The surface this nanobody covers is built mostly from β-strands, where exposed hydrophobic side chains lie among aspartates and glutamates. It belongs to a transcriptional regulator from Ornithobacterium rhinotracheale, and the sequence may represent just one domain of that protein. None of the binders described here has been made or assayed; structures and binding effects alike are predictions.

Target sequence: MKTITKQKSKFKVGERVLISPEVTHKENWIEGVVIDVEDNPFVGFVISAETKDENIYFEKEYLFKKINE

Starting nanobody: QVQLVESGGGLVRPGGSLRLSCAASGSISSLLLVGWYRQAPGKQRELVARIFRAGRLRYADSVKGRFTISRDNAKNAVYLQMNSLKPEDTAVYYCNAIQRGDTIEQYWGQGTQVTVSS

Predicted complex (target, then binder):
Amino acid sequence: MKTITKQKSKFKVGERVLISPEVTHKENWIEGVVIDVEDNPFVGFVISAETKDENIYFEKEYLFKKINE
Amino acid sequence: QVQLVESGGGLVRPGGSLRLSCAASGSISSLLLVGWYRQAPGKQRELVARIFRAGRLRYADSVKGRFTISRDNAKNAVYLQMNSLKPEDTAVYYCNAIQRGDTIEQYWGQGTQVTVSS
Repeated sequence: MKTITKQKSKFKVGERVLISPEVTHKENWIEGVVIDVEDNPFVGFVISAETKDENIYFEKEYLFKKINE
Repeated sequence: QVQLVESGGGLVRPGGSLRLSCAASGSISSLLLVGWYRQAPGKQRELVARIFRAGRLRYADSVKGRFTISRDNAKNAVYLQMNSLKPEDTAVYYCNAIQRGDTIEQYWGQGTQVTVSS
């Protein structure tokens, strides 16, 4: 388990992101908008994102990436 | 479990206003989001508005500028102010909430009828 050392998440609420296929079970990374960022003391940052089809996905930070990555 | 109860529906003339309320039995501040959907006869249920825990709002294009969603944590309620109502807004309106537990958990109210007619 990683301890967060007072660094902020890579992601901000309102930011467009790509969501890993490991989270969505789709073939490709898909776009969503970050709706929540939680600093969880046990697992680190947990990102929640909403897709255009109104689905919500949440997982550990490393399963999301910036649009230009 | 979260129970949701809608109120405030009714019959109104075109151009009128209504305010819908959604009261929750559990703490609304712990929910990831609360929103409103609507369903007209013969159509699929569609998103109207959502308010997220972090404060962001989402509206359907068809209601932007006319409808306003808001939250009152002290009253444990979410509201939908509907202005400049049109006949095409006629539908049953449902309150919806999402809680993030181990998975996504959804809750729905029973719905309240809104009818816009001359």

Residues are numbered sequentially along each chain, not by an antibody scheme. In the starting model, the binder's CDR2 runs across target Val13, Ile35, Asp36 and Glu50. CDR1 meets target Ile35, Asp36 and Ile56, while framework residues reach Glu50 and Glu54. From CDR3, binder Arg100 forms salt bridges with target Asp36 and Glu38. Each mutant is made from, and compared with, the best design so far, called the current lead.

The first mutant, F52H/R56S, alters CDR2. Binder Phe52 rests against target Ile35 and Glu50, and binder Arg56 lies over Val13 and Gly14. The mutant scores far below the starting design, which remains the lead. No reliable bound arrangement emerges. Both substitutions remove nonpolar surface, a plausible cause, but their effects cannot be separated here.

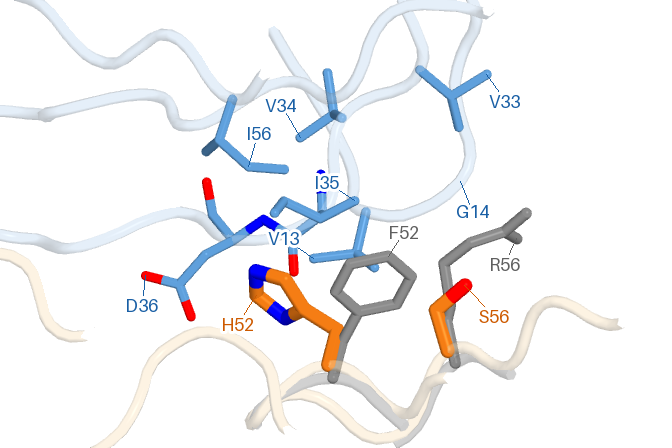
F52H/R56S is overlaid on the starting pose near target Val13, Gly14 and Ile35, with old side chains in gray, new ones in orange and target residues in blue. Only one of the repeated predictions is pictured each time, with dashes for its possible hydrogen bonds; the text goes by what most predictions agree on, which may be fewer bonds.

R58L replaces a CDR2 arginine that lies along target Glu50, forms a salt bridge with it and donates a hydrogen bond to the backbone of Lys52. Computed binding goes down sharply, and the model cannot place the mutant with confidence. Leucine has neither a charge nor a side-chain donor, so the loss of those polar interactions is the likely reason.

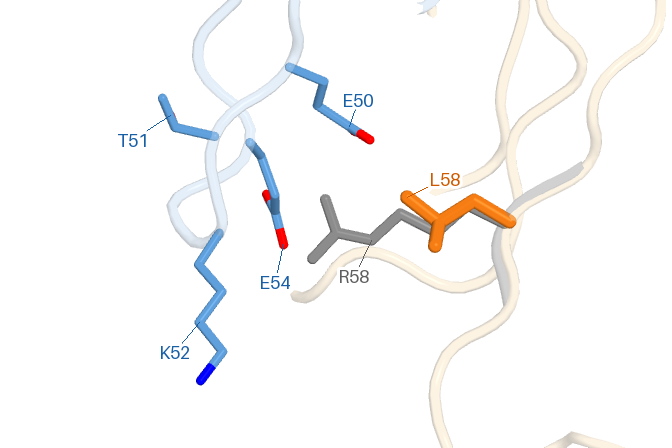
R58L is overlaid on the earlier pose beside target Glu50 and Lys52.

In CDR3, I104L changes a residue that sits against target Ile56 and Phe58. This mutant scores above the starting design and becomes the current lead. Leu104 touches the same partners, while elsewhere binder Tyr37 loses its hydrogen bond to target Glu54. Moving the branch point one carbon outward may let the side chain settle more comfortably, but the contacts alone do not explain the gain.

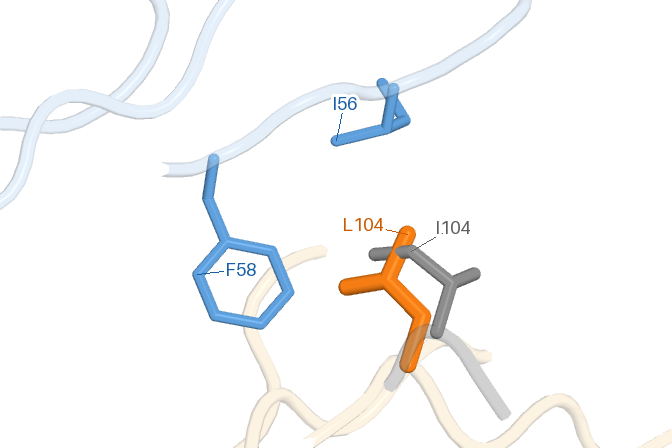
I104L is shown with target Ile56 and Phe58.

A54L/R56Y acts on CDR2, where in the current lead Ala54 touches target Val13 and Arg56 touches target Gly14 and Val33. Computed binding goes up by a large margin, and both substitutions join I104L in the lead. Binder Leu54 now reaches target Asp36 as well as Val13, and binder Tyr56 spreads over Val13, Gly14, Val33 and Ile35. Elsewhere, binder Leu32 takes over from Leu33 against target Ile56, and binder Arg100 packs less closely against Glu38.

Glycine has no side chain, so it can leave room for a flat ring among aliphatic neighbors. Fuller burial of this nonpolar patch probably accounts for the improvement, although neither substitution can be credited alone.

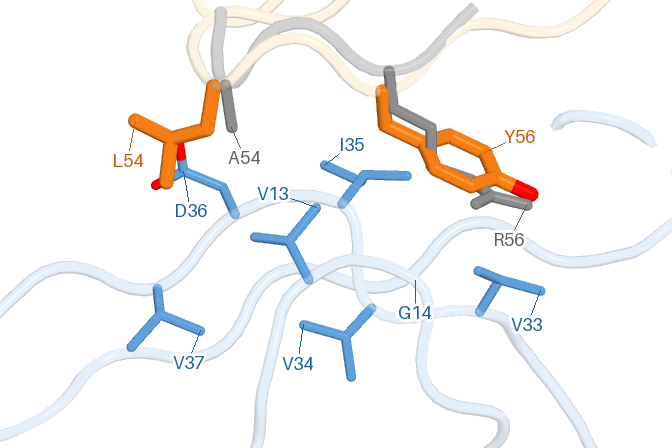
A54L/R56Y is shown with target Val13, Gly14, Val33, Ile35 and Asp36.

F52H next appears by itself, at the binder ring that meets target Ile35 and Glu50. It scores far below the current lead, with no dependable model of the complex. Histidine is aromatic too, but smaller and more polar, which suggests that this site needs a hydrophobic ring face.

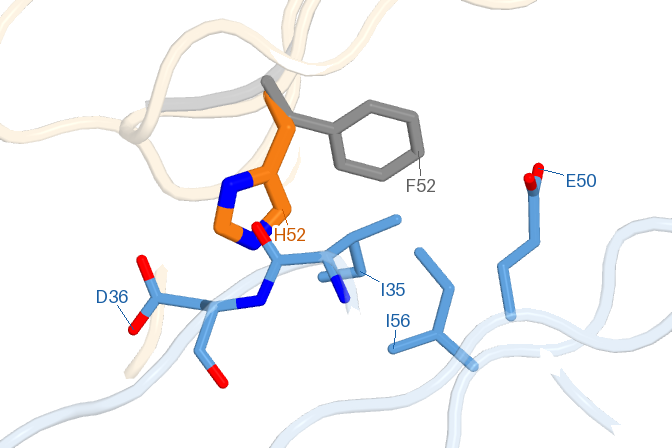
F52H is superimposed on the earlier pose near target Ile35, Glu50 and Ile56.

Y56R/T103D exchanges the tyrosine covering target Val13, Gly14, Val33 and Ile35, along with a CDR3 threonine that only grazes target Phe58. Computed binding drops steeply, and the binder's placement becomes uncertain. Returning to arginine presumably gives up the ring's packing, but an added carboxylate near an acidic target could also contribute.

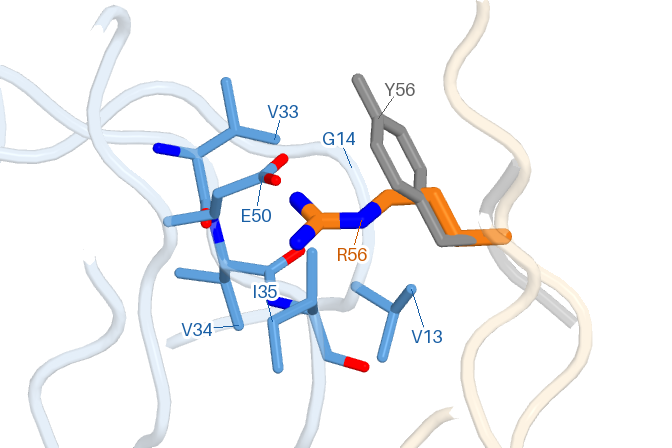
Y56R is overlaid on the earlier pose by target Val13, Gly14, Val33 and Ile35.

In L32S/R53K, the binder's old leucine contacts target Ile35, Asp36 and Ile56, and its old arginine forms a salt bridge with Asp36. The pair scores far below the lead and yields no trustworthy pose. Serine would cover little of the two isoleucines, while lysine keeps the charge but changes its reach and geometry. Either could be responsible.

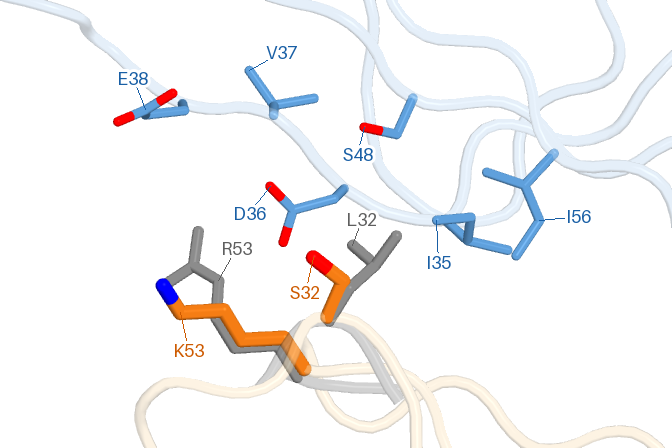
L32S/R53K is laid onto the earlier pose near target Ile35, Asp36 and Ile56.

R58K exchanges one basic residue for another. In the current lead, binder Arg58 packs and pairs with target Glu50 and hydrogen-bonds to the backbone of Thr51 and Lys52. Computed binding goes down a long way. Lys58 keeps the salt bridge but not the backbone bonds. Binder Arg50 also loses its bond to the backbone of target Glu54, and binder Phe52 leaves Glu50. New contacts from binder Arg53 to the backbone of target Val37, and from binder Arg100 to Glu38, do not compensate. Charge alone appears insufficient: arginine's guanidinium group can engage several acceptors across a span that lysine's amine cannot.

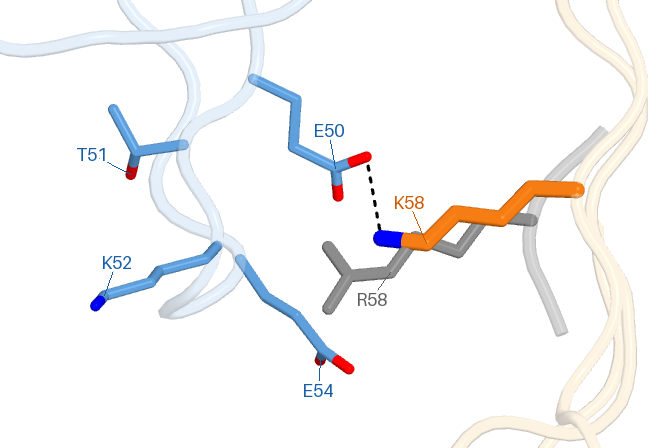
R58K is shown beside target Glu50, Thr51, Lys52 and Glu54.

R58E puts an acid in place of the same arginine, the partner of target Glu50 and the adjoining backbone. The mutant scores far below the lead. Binder Glu58 sits close to target Glu50, where like charges probably repel. The disturbance extends to its neighbors, as binder Leu47 loses its packing and Arg50 its backbone bond at target Glu54, and binder Phe52 parts from Glu50.

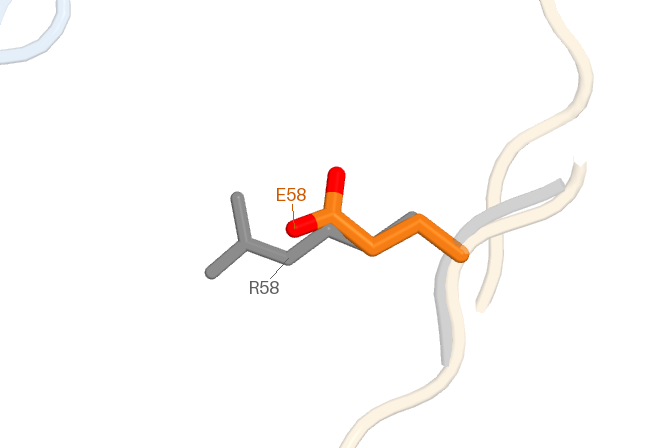
R58E is shown with the earlier binder laid onto the new pose.

L54N/G101V changes the leucine lying against target Val13 and Asp36, together with a CDR3 glycine at the fringe of target Phe58. Computed binding falls heavily, and no convincing complex is predicted. Asparagine is near leucine in size but a poorer partner for valine, and a branched residue in place of glycine may strain the loop. The result does not distinguish these explanations.

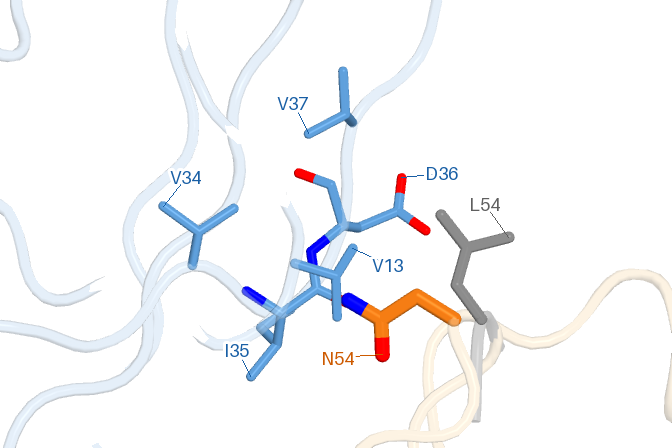
L54N is superimposed on the earlier pose near target Val13 and Asp36.

With F52K, a lysine replaces the binder ring that contacts target Ile35 and Glu50. This scores far below the lead, leaving the binding geometry unresolved. Although lysine could in principle pair with the glutamate, it fares poorly here, as histidine does. Both results point to a need for a broad nonpolar surface against target Ile35.

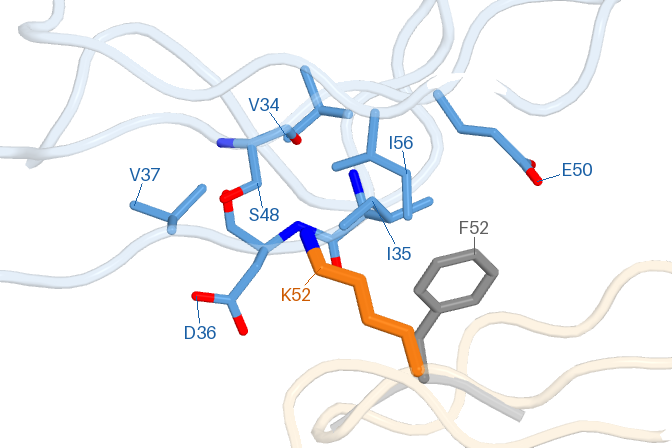
F52K is overlaid on the earlier pose among target Ile35, Glu50 and Ile56.

R58N offers a neutral amide where arginine engages target Glu50, Thr51 and Lys52. Computed binding goes down greatly. Asn58 makes no persistent contact with the target. The surrounding gains and losses resemble those with lysine, and binder Leu47 also comes away from target Glu54. Asparagine can donate hydrogen bonds, but it is probably too short to deliver them here.

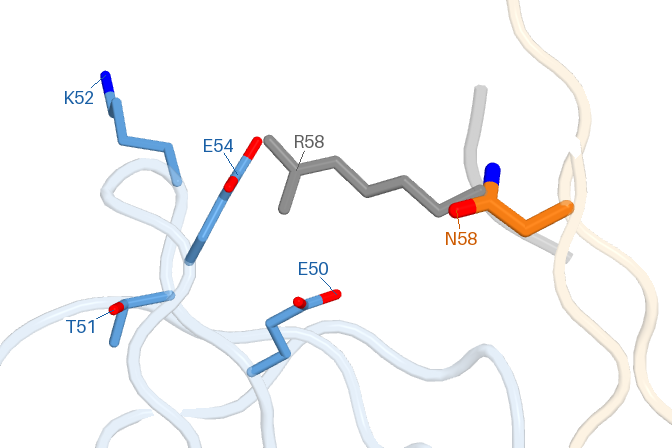
R58N is shown with target Glu50, Thr51 and Lys52.

R50S/L54R removes one arginine and introduces another. Binder Arg50, in the framework, forms a salt bridge with target Glu50 and bonds to the backbone of Glu54, while binder Leu54 touches target Val13 and Asp36. The mutant scores far below the lead and cannot be positioned reliably. Net charge is unchanged, so the likely cost is local: lost polar bonds at position 50, lost hydrophobic packing at 54, or both.

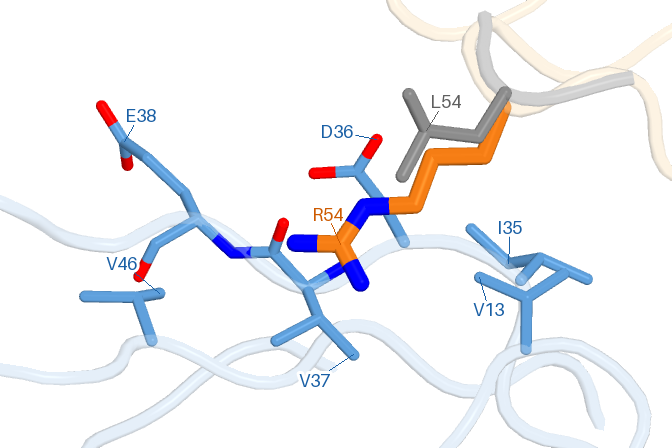
L54R is laid onto the earlier pose near target Val13, Asp36 and Glu38.

L33M/D102H involves binder Leu33, which now only brushes target Ile56, and binder Asp102, which is similarly marginal at target Phe58. Computed binding goes up, and both substitutions are carried into the current lead. Met33 has no lasting target contact and His102 remains peripheral, but binder Phe52 now reaches target Ile56. The benefit may be indirect, through repacking around that ring or removal of a negative charge near an acidic surface. Which substitution matters is unknown.

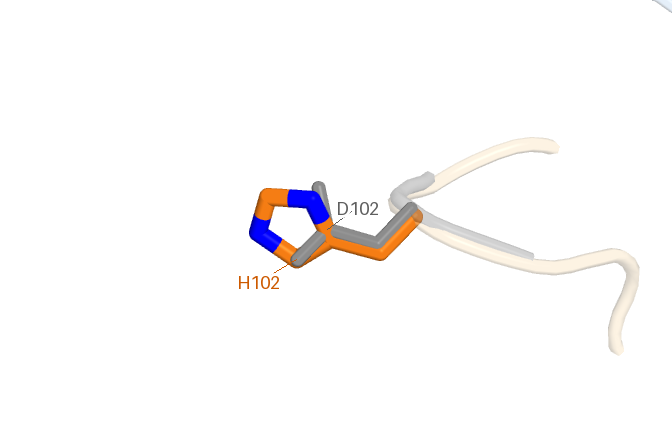
D102H is shown in close-up, with no target residue near enough to be drawn.

R58K/E105Q combines a change at the arginine that holds target Glu50, Thr51 and Lys52 with one at a CDR3 glutamate that has no regular partner on the target. It scores far below the new lead. Lys58 again retains only the salt bridge. Binder Arg50 loses its backbone bond to target Glu54, and binder Phe52 separates from Glu50 and Ile56. Given the result for R58K alone, the lysine is the likelier cause.

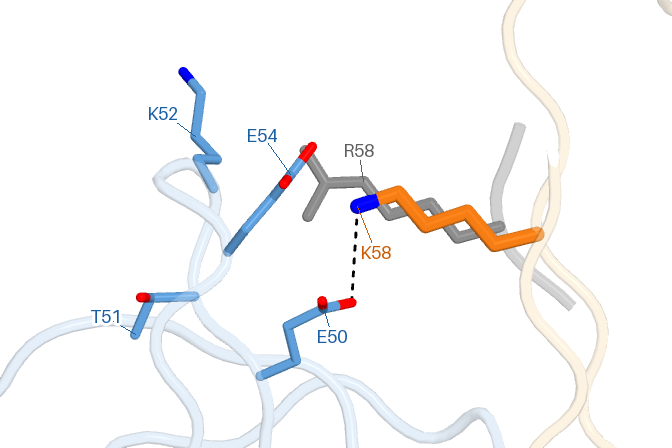
R58K is shown near target Glu50, Thr51 and Lys52.

In L32E/R58Y, glutamate replaces the leucine on target Ile35, Asp36 and Ile56, and tyrosine replaces the arginine paired with target Glu50. Computed binding is far lower, with no well-defined pose. A carboxylate beside target Asp36 and the loss of the salt bridge to Glu50 are both plausible penalties.

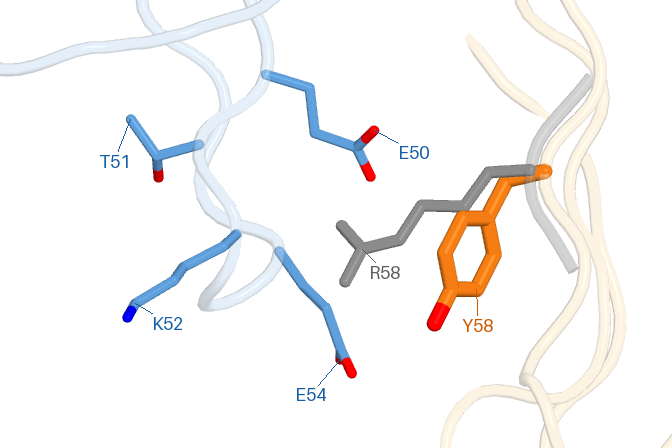
R58Y is overlaid on the earlier pose beside target Glu50, Thr51 and Lys52.

R58Q/T103D alters that same partner of target Glu50 and the binder threonine at the edge of target Phe58. This mutant scores far below the lead, and its contacts cannot be assigned with confidence. Glutamine is longer than asparagine but still cannot form a salt bridge. T103D has appeared only in combination, so its share is uncertain.

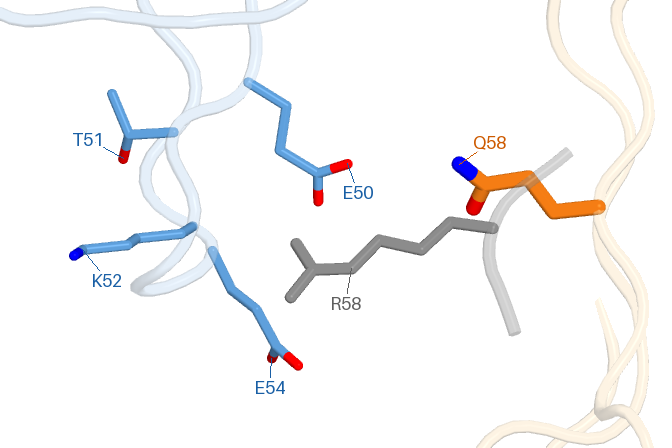
R58Q is shown with target Glu50, Lys52 and Glu54.

Y56I/R58Y replaces the ring spanning target Val13, Gly14, Val33 and Ile35, and the arginine lying along target Glu50 to Lys52. Computed binding goes down markedly, leaving the mutant far behind the lead. Binder Ile56 touches only target Val13, and Tyr58 finds no stable partner. At target Glu54, the hydrogen bonds from binder Tyr37 and Arg50 and the packing from Leu47 are lost. The mutant seems to weaken the nonpolar and polar parts of the site together.

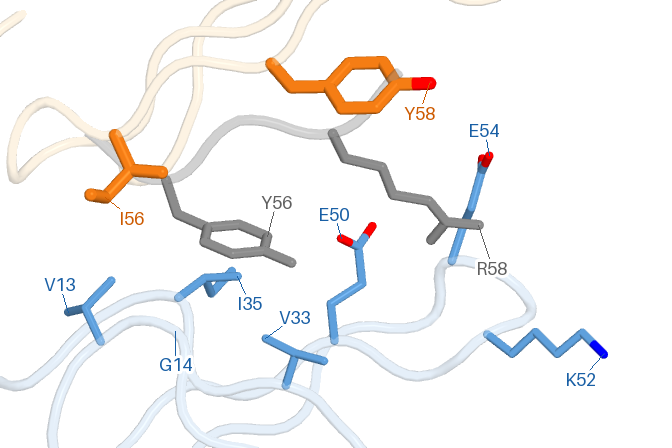
Y56I/R58Y is shown with target Val13, Gly14, Val33, Ile35, Glu50 and Glu54.

The best design overall is L33M/A54L/R56Y/D102H/I104L. Its predicted binding is far above that of the starting nanobody, and its interface is modelled with confidence.

Final sequence: QVQLVESGGGLVRPGGSLRLSCAASGSISSLLMVGWYRQAPGKQRELVARIFRLGYLRYADSVKGRFTISRDNAKNAVYLQMNSLKPEDTAVYYCNAIQRGHTLEQYWGQGTQVTVSS

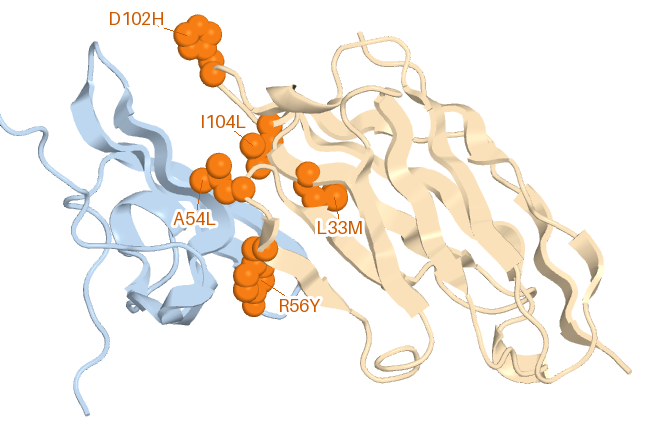
The whole final complex shows the target in pale blue and the binder in pale orange, with side chains that differ from the start as orange spheres.

Against this target, the predictions favor hydrophobic side chains over the exposed strands and arginines at the neighboring acids. On the binder, Phe52 and Leu32 cover target Ile35 and Ile56. Binder Leu54 and Tyr56, favored as a pair, cover the patch around target Val13, and leucine is preferred to isoleucine at binder position 104, against target Ile56 and Phe58. At the rim, the binder's Met33 and His102 help in combination despite making little direct contact.

The clearest polar preference is for arginine at binder position 58, where it can engage both target Glu50 and the adjacent backbone; even lysine is a poor substitute. Binder Arg50, Arg53 and Arg100 supply further salt bridges, and framework Tyr37 and Leu47 meet target Glu54, though none of these is varied alone. The predictions argue against replacing Arg58, putting polar or charged side chains at the hydrophobic positions, especially 52, and bringing a carboxylate close to the target's acids.